# Nanobody mutations against ribonuclease G

The target is ribonuclease G from Enterobacteriaceae, possibly a single domain of it.

Target sequence: METVCYEIMREIVRVHHAYDSDRFLVYASPAVAEALKGEESHALAEVEIFVGKQVKVQVEPLYNQEQFDVVMM

Starting nanobody, numbered sequentially like the target: QVQLQESGGGLVQAGGSLRLSCTVSGRIPSRFIIGWFRQAAGKGREFVAAMIWDTGTGYHTDSVKGRFTISKDSAKNTMYLQMNSLKPEDTAVYYCAHQSGRSYYLDEEGFENWGQGTQVTVSS

Backbone model:
């Protein structure tokens, strides 16, 4: 769970300058989304500061814990 | 190596409906988003709708939200765009395209492997 949260944050950092996007939308499992909003929220906030853009987290009920998508919009 | 082909375009009266198809063939990526764009005469290609293939999670531009529905038939490797309540401003050539991976940019720059396009004409 924590490993997936770090994978998501690493992916955001990796791609953040590839396109001229306004924000990030993350789709993740209920457990991972809860972790990103809870125990990993400080790390996610640091990512938002580093990339200069908001990161919104959406729950995808049918995802297993390893599935996620990062959408730049 | 993935190949995309649009079909289902045509002439329809305002208020009418039309369903576009995008058939996916060739070397299909394990993870991808697939989407519809449109290009009106004299304009650039603009995003219409997209769907994450695995989950069916969809995105629509504001001007078509509530009128267009994106869906798939996994057995046929086909994505659909159901277009309802069509307006003359929806007149365009519609293209499908995709992005592989798990990070997606919902604009023309992020998509590749464009199909040939299918014309949709909505008369007033």
């Amino acid at each position: 769970m924590e490993t997936v949260c770090y994978e998501i944050m690493r992916e955001i950092v990796r791609v953040h300058h590839a396109y001229d996007s306004d924000r990030f939308l993350v789709y993740a499992s209920p457990a991972v989304a809860e972790a990103l909003k809870g125990e990993e929220s400080h790390a996610l906030a640091e990512v938002e500061i580093f990339v200069g853009k908001q990161v919104k987290v959406q729950v995808e009920p049918l995802y297993n814990q390893e599935q996620f998508d990062v959408v730049m919009m | 190596q993935v190949q995309l082909q649009e079909s289902g375009g045509g002439l329809v009266q305002a208020g009418g409906s039309l369903r576009l198809s995008c058939t996916v063939s060739g070397r299909i990526p394990s993870r991808f988003i697939i989407g519809w764009f449109r290009q009106a005469a004299g304009k650039g290609r603009e995003f219409v709708a997209a769907m994450i293939w695995d989950t069916g999670t969809g995105y629509h531009t504001d001007s078509v939200k509530g009128r267009f529905t994106i869906s798939k038939d996994s057995a046929k490797n086909t994505m659909y765009l159901q277009m309802n309540s069509l307006k003359p401003e929806d007149t365009a050539v519609y293209y499908c395209a995709h992005q592989s991976g798990r990070s997606y940019y919902l604009d023309e720059e992020g998509f590749e492997n464009w199909g040939q396009g299918t014309q949709v004409t909505v008369s007033s």

All structures and binding outcomes here are computational predictions, and none has been measured.

## Round 1: Y59F

Y59F in CDR2 is predicted to improve binding and is carried forward. The binder's Tyr59 packs against target Tyr27; phenylalanine keeps that contact and adds target Val71. Dropping the hydroxyl probably suits this hydrophobic strand surface, and the gain comes even though binder Thr57 loses its hydrogen bond to target Glu60.

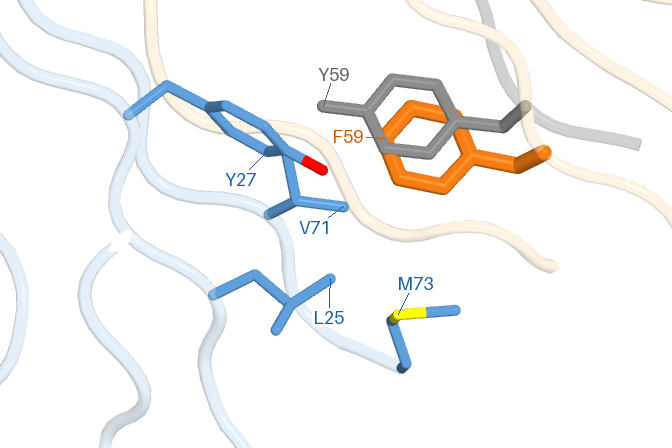
Y59F, with the old side chain in gray, the new one in orange and target residues Leu25, Tyr27, Val71 and Met73 in blue. Throughout, dashed lines are the polar contacts of just the one model drawn; the text follows the consensus of the predictions, so the two can differ.

## Round 2: E109W

E109W in CDR3 gives a much poorer predicted binder than the parent sequence, which stays in place. The binder's Glu109 rests against Tyr19 in a target loop, whereas tryptophan hardly reaches it. The bulky indole may be unable to settle where the flexible glutamate lies.

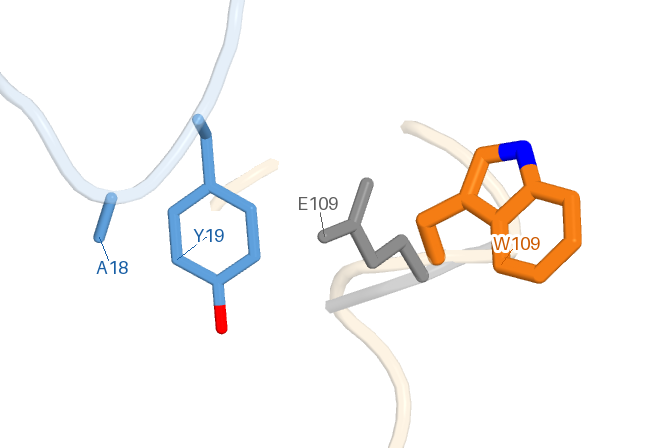
E109W beside target Ala18 and Tyr19.

## Round 3: E109F

With E109F, the nanobody is predicted to bind far more weakly, and Glu109 is retained. Phenylalanine, like tryptophan, only grazes target Tyr19. Having a tyrosine nearby is evidently no guarantee that an added ring will stack on it.

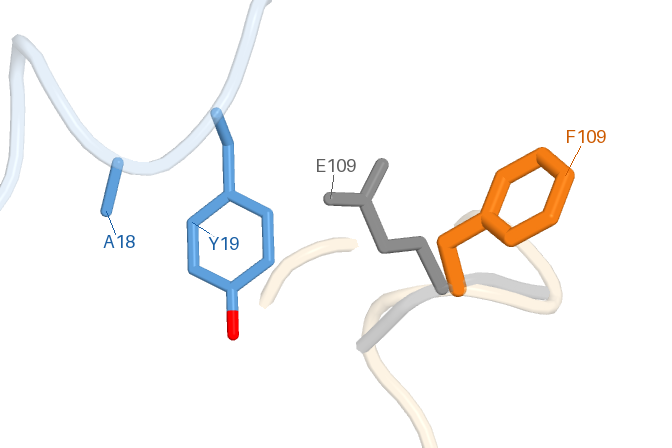
E109F near target Ala18 and Tyr19.

## Round 4: T55S

T55S in CDR2 yields a better predicted binder and joins Y59F in the parent sequence. Serine packs against target Glu60 and Tyr63, just as threonine does. Elsewhere, binder Thr57 recovers its hydrogen bond to target Glu60, and binder Ser103 gains packing on target Val70. Removing a methyl group may let CDR2 sit more comfortably against this target loop.

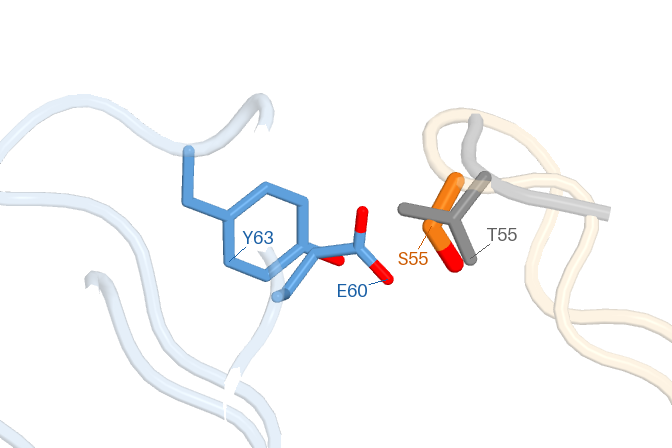
T55S with target Glu60 and Tyr63.

## Round 5: G110L

G110L in CDR3 is predicted to impair binding and is dropped. Leucine packs on target Tyr19, which glycine scarcely meets, but the backbone hydrogen bond between binder Leu106 and target Met72 disappears. Glycine's flexibility may help CDR3 line up with the target strand, a benefit the new contact does not appear to replace.

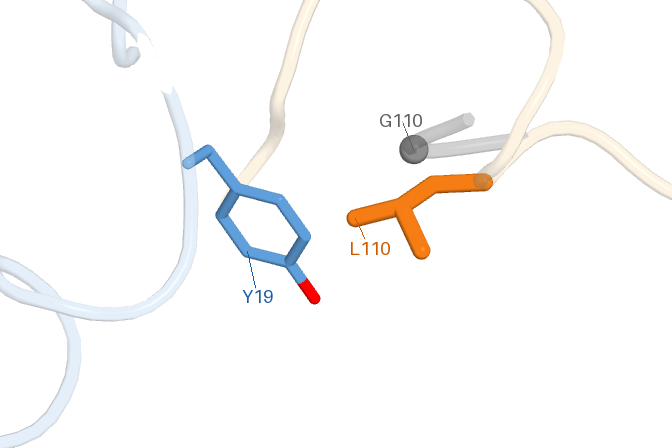
G110L next to target Tyr19.

## Round 6: Y105L

Y105L in CDR3 is expected to make a weaker binder, so tyrosine stays. The binder's Tyr105 lies against target Tyr19, Asp20, Ser21 and Met72, and hydrogen bonds to the Asp20 backbone. Leucine holds only Tyr19 and Met72. It seems to serve the hydrophobic part of the site while lacking the reach and hydroxyl for the polar part.

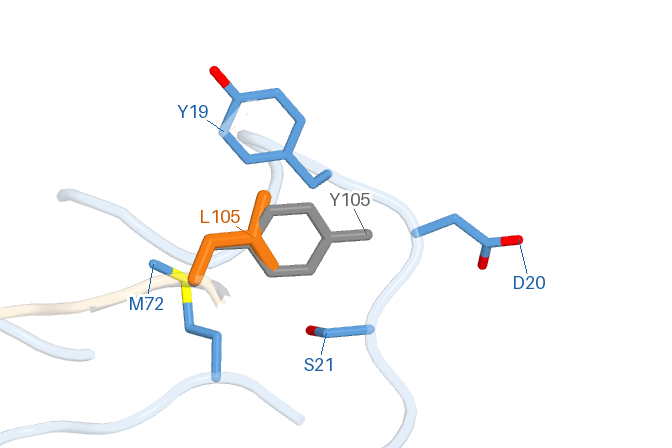
Y105L among target Tyr19, Asp20, Ser21 and Met72.

## Round 7: I52F

I52F in CDR2 leaves the nanobody much less likely to bind, by the model, and is discarded. Phenylalanine keeps isoleucine's contacts with target Tyr27 and Asp69 and adds Val71. However, binder Phe59 loses that same Val71, and binder Ser55 comes away from target Glu60. The larger ring probably crowds its neighbors.

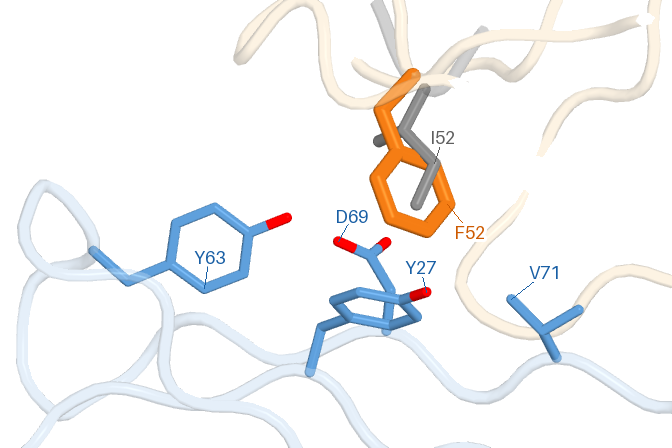
I52F with target Tyr27, Tyr63, Asp69 and Val71.

## Round 8: L106V

L106V in CDR3 produces a poorer predicted binder, and the parent sequence is unchanged. The backbone hydrogen bond to target Met72 survives, but leucine's packing on target Val71 is gone. Valine is presumably too short, which suggests that this position contributes through its side chain as well as its backbone.

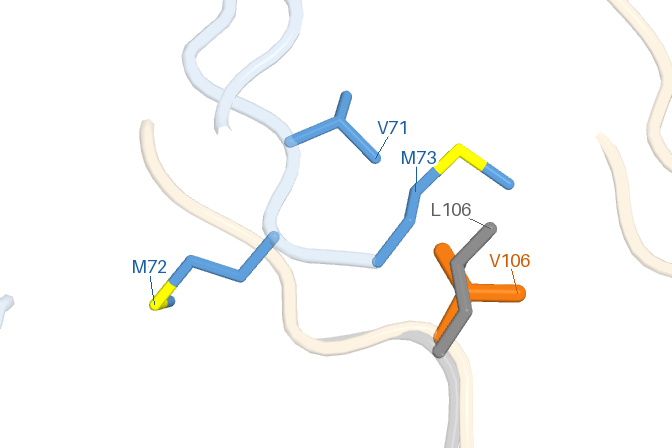
L106V alongside target Val71, Met72 and Met73.

## Round 9: S55H

The S55H variant is predicted to bind more weakly and is not kept. Histidine retains serine's packing, extends it to target Tyr27, and hydrogen bonds to target Glu60, Tyr63 and Asp69. Binder Thr57, meanwhile, loses its bond to Glu60. The new bonds may not repay the cost of fitting and desolvating a larger polar group.

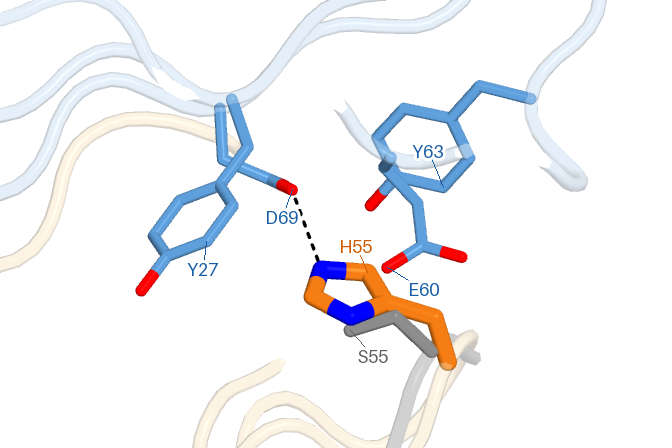
S55H amid target Tyr27, Glu60, Tyr63 and Asp69.

## Round 10: D54H

D54H in CDR2 leaves predicted binding about the same, so Asp54 remains. Aspartate only brushes target Gln67, while histidine packs on target Tyr63 and hydrogen bonds to both Tyr63 and Asp69. These contacts look favorable and do not explain the lack of improvement.

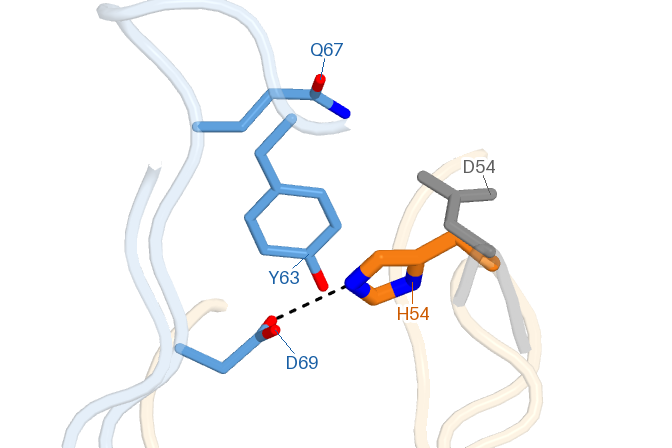
D54H near target Tyr63, Gln67 and Asp69.

## Round 11: S55R

S55R is predicted to impair binding and is set aside. Arginine packs on target Tyr63 and Gln67, hydrogen bonds to the Phe68 backbone and forms a salt bridge with Asp69, but gives up serine's contact with Glu60. Binder Thr57 switches its hydrogen bond from target Glu60 to Tyr63, and binder Tyr105 loses packing on target Asp20. The long side chain appears to disturb the fit, and may compete with binder Arg31 in CDR1, which uses the same Phe68 and Asp69 partners.

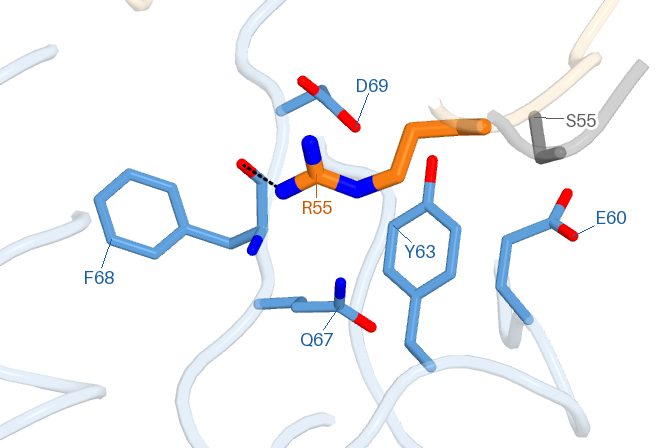
S55R with target Glu60, Tyr63, Gln67, Phe68 and Asp69.

## Round 12: S55F

S55F is expected to give a far weaker binder, and serine stays. Phenylalanine touches target Glu60 but loses Tyr63, and its ring cannot offer conventional hydrogen bonds. Serine outperforms threonine, histidine, arginine and phenylalanine here, which suggests that small size matters most and that nonpolar bulk is especially costly.

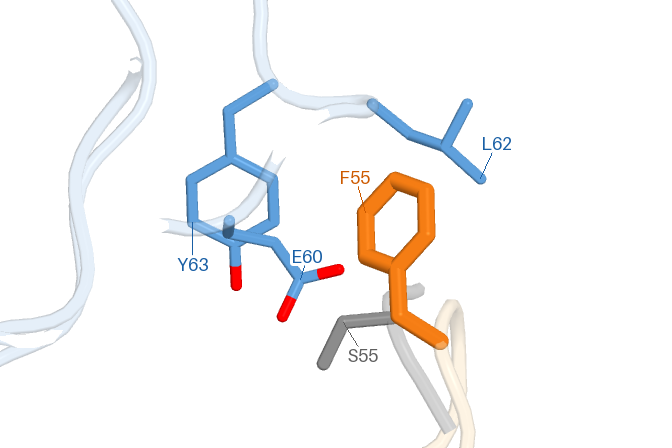
S55F beside target Glu60, Leu62 and Tyr63.

## Round 13: I52N

I52N makes a much poorer predicted binder and is rejected. Isoleucine packs on target Tyr27 and Asp69, but the asparagine variant cannot be placed reliably on the target, so its contacts are unknown. Together with I52F, this hints that the position needs both hydrophobicity and moderate size.

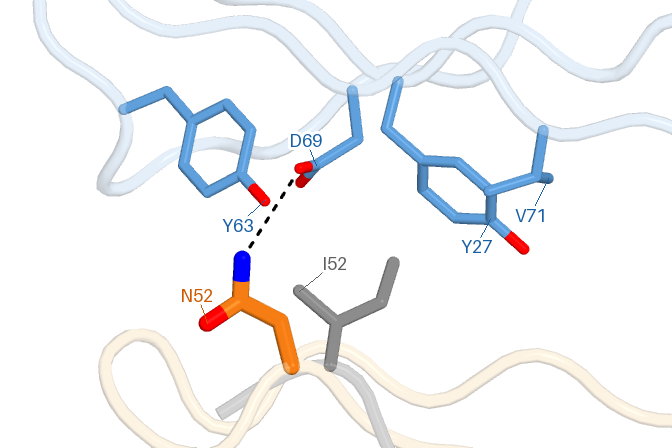
I52N with target Tyr27, Tyr63, Asp69 and Val71.

## Round 14: Y105H

With Y105H, the nanobody is less likely to bind, by the model, and Tyr105 is again retained. Like leucine, histidine contacts target Tyr19 and Met72 but loses Ser21 and both the packing and the hydrogen bond at Asp20. Binder Leu106 also loses its backbone bond to target Met72. A shorter ring, even a polar one, seems unable to span the site.

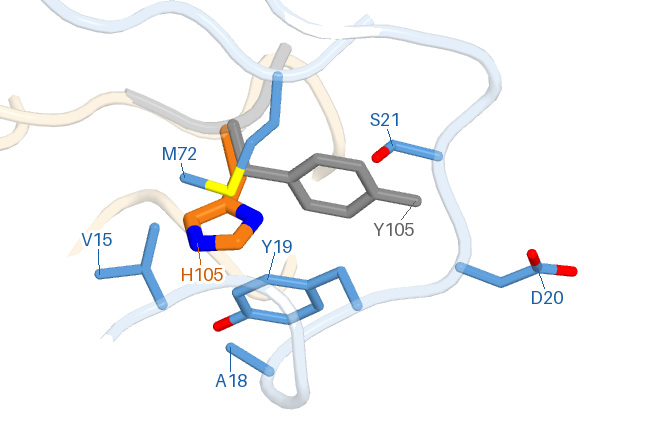
Y105H among target Val15, Ala18, Tyr19, Asp20, Ser21 and Met72.

## Round 15: E109Q

E109Q makes no real difference to predicted binding, so the parent sequence keeps glutamate. Glutamine packs on target Tyr19 as glutamate does. The negative charge therefore seems dispensable, and the losses with tryptophan and phenylalanine more likely reflect shape or polarity.

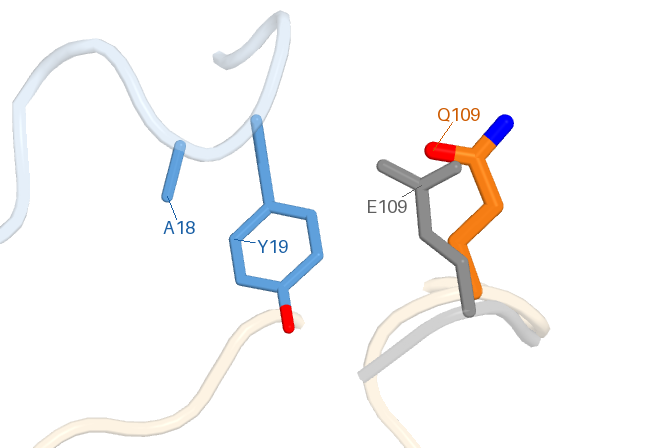
E109Q next to target Ala18 and Tyr19.

## Round 16: S103H

The S103H variant, altered in CDR3, is predicted to bind more weakly and is not adopted. Serine hydrogen bonds to Glu11 on the target helix and packs on Glu11 and Val70. Histidine keeps the bond and the Val70 contact, but trades packing on Glu11 for target Val15 and Met72, while binder Leu106 gains target Met73. The contacts offer no clear cause, though the ring may be a tight fit between helix and strand.

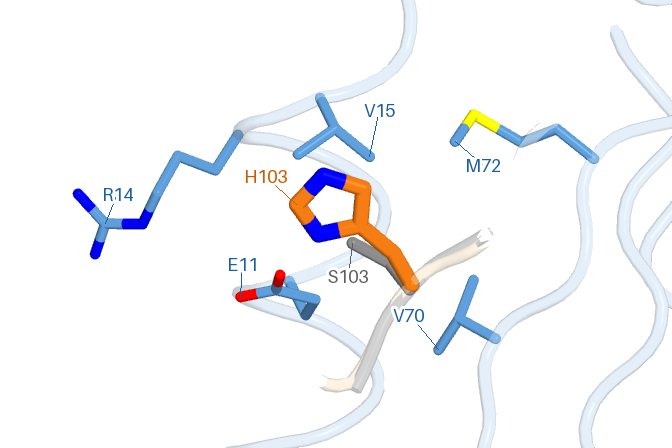
S103H with target Glu11, Arg14, Val15, Val70 and Met72.

## Round 17: S103K

S103K is predicted to impair binding severely, leaving Ser103 in place. Lysine forms a salt bridge with target Glu11 and packs on Glu11 and Val15, but loses Val70 and brings its positive charge close to target Arg14. Binder Leu106 gains target Met73, while binder Thr57 loses its bond to target Glu60. Repulsion from Arg14 plausibly adds to the size penalty suggested by histidine.

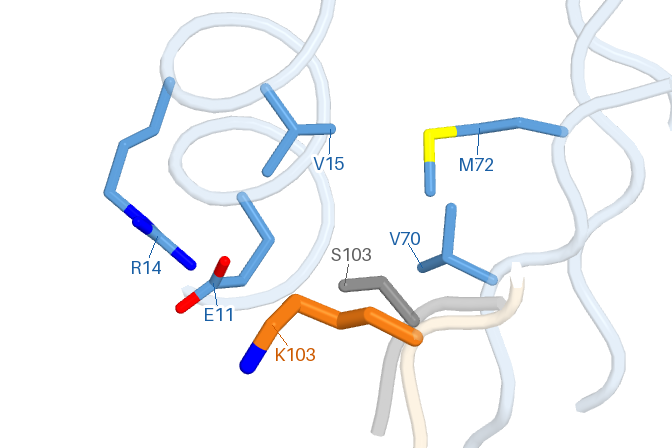
S103K near target Glu11, Arg14, Val15, Val70 and Met72.

## Round 18: F59V

F59V is expected to make a much weaker binder and is not carried forward. Valine loses phenylalanine's packing on target Tyr27 and Val71 and touches Met73 instead. Binder Leu106 also gains Met73, and binder Asp54 and Ser55 form hydrogen bonds to target Gln67 and Tyr63, respectively, though Ser55 leaves target Glu60. These rearrangements apparently cannot replace the ring's broad surface.

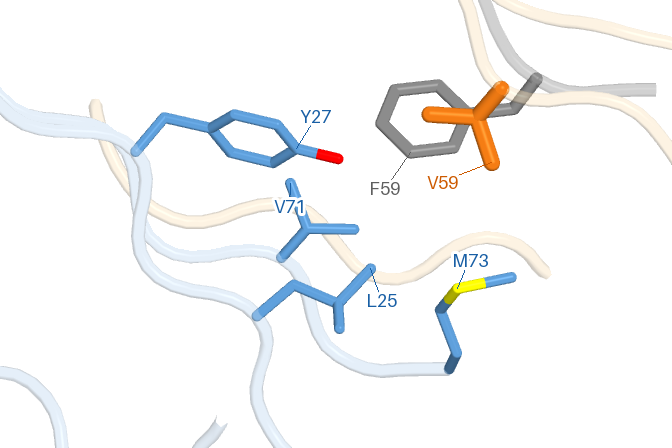
F59V with target Leu25, Tyr27, Val71 and Met73.

## The final design

The best design is Y59F+T55S. It is a far better predicted binder than the starting nanobody, although its modelled interface is only moderately confident.

Final sequence: QVQLQESGGGLVQAGGSLRLSCTVSGRIPSRFIIGWFRQAAGKGREFVAAMIWDSGTGFHTDSVKGRFTISKDSAKNTMYLQMNSLKPEDTAVYYCAHQSGRSYYLDEEGFENWGQGTQVTVSS

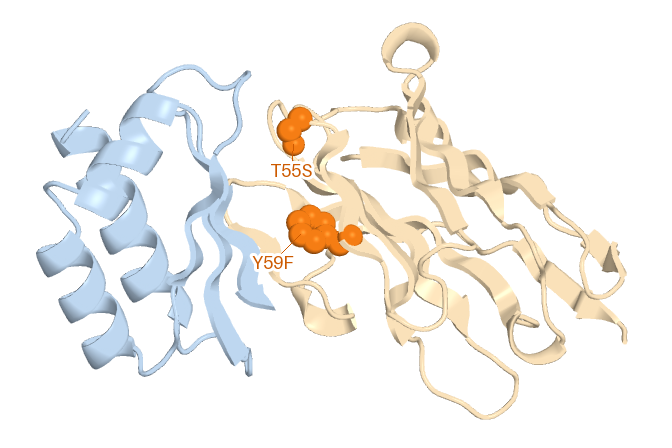
The final complex, with the target in pale blue, the binder in pale orange and the side chains that differ from the start as orange spheres.

## What the predictions favor

The modelled interface centers on the target strand from Asp69 to Met73. Binder Arg102, Tyr104 and Leu106 pair with it through backbone hydrogen bonds to Val70 and Met72, and binder Arg31 forms a salt bridge with target Asp69. Arg31, Arg102 and Tyr104 are never mutated, so their side-chain preferences remain untested.

In CDR3, the predictions favor a small serine at 103 facing target Glu11, tyrosine at 105 reaching the target Asp20 backbone, and leucine at 106 covering target Val71. Position 109 accepts glutamate or glutamine against target Tyr19, and glycine is preferred to leucine at 110. In CDR2, they favor isoleucine at 52 against target Tyr27, serine at 55 beside target Glu60 and Tyr63, and phenylalanine at 59 spanning target Tyr27 and Val71.

They disfavor bulk at binder positions 55 and 103, positive charge near target Arg14, large aromatic rings at 52 and 109, asparagine at 52, and shorter side chains at 59, 105 and 106. Added hydrogen bonds and salt bridges do not by themselves improve predicted binding; both gains come from trimming a small group while preserving the existing packing.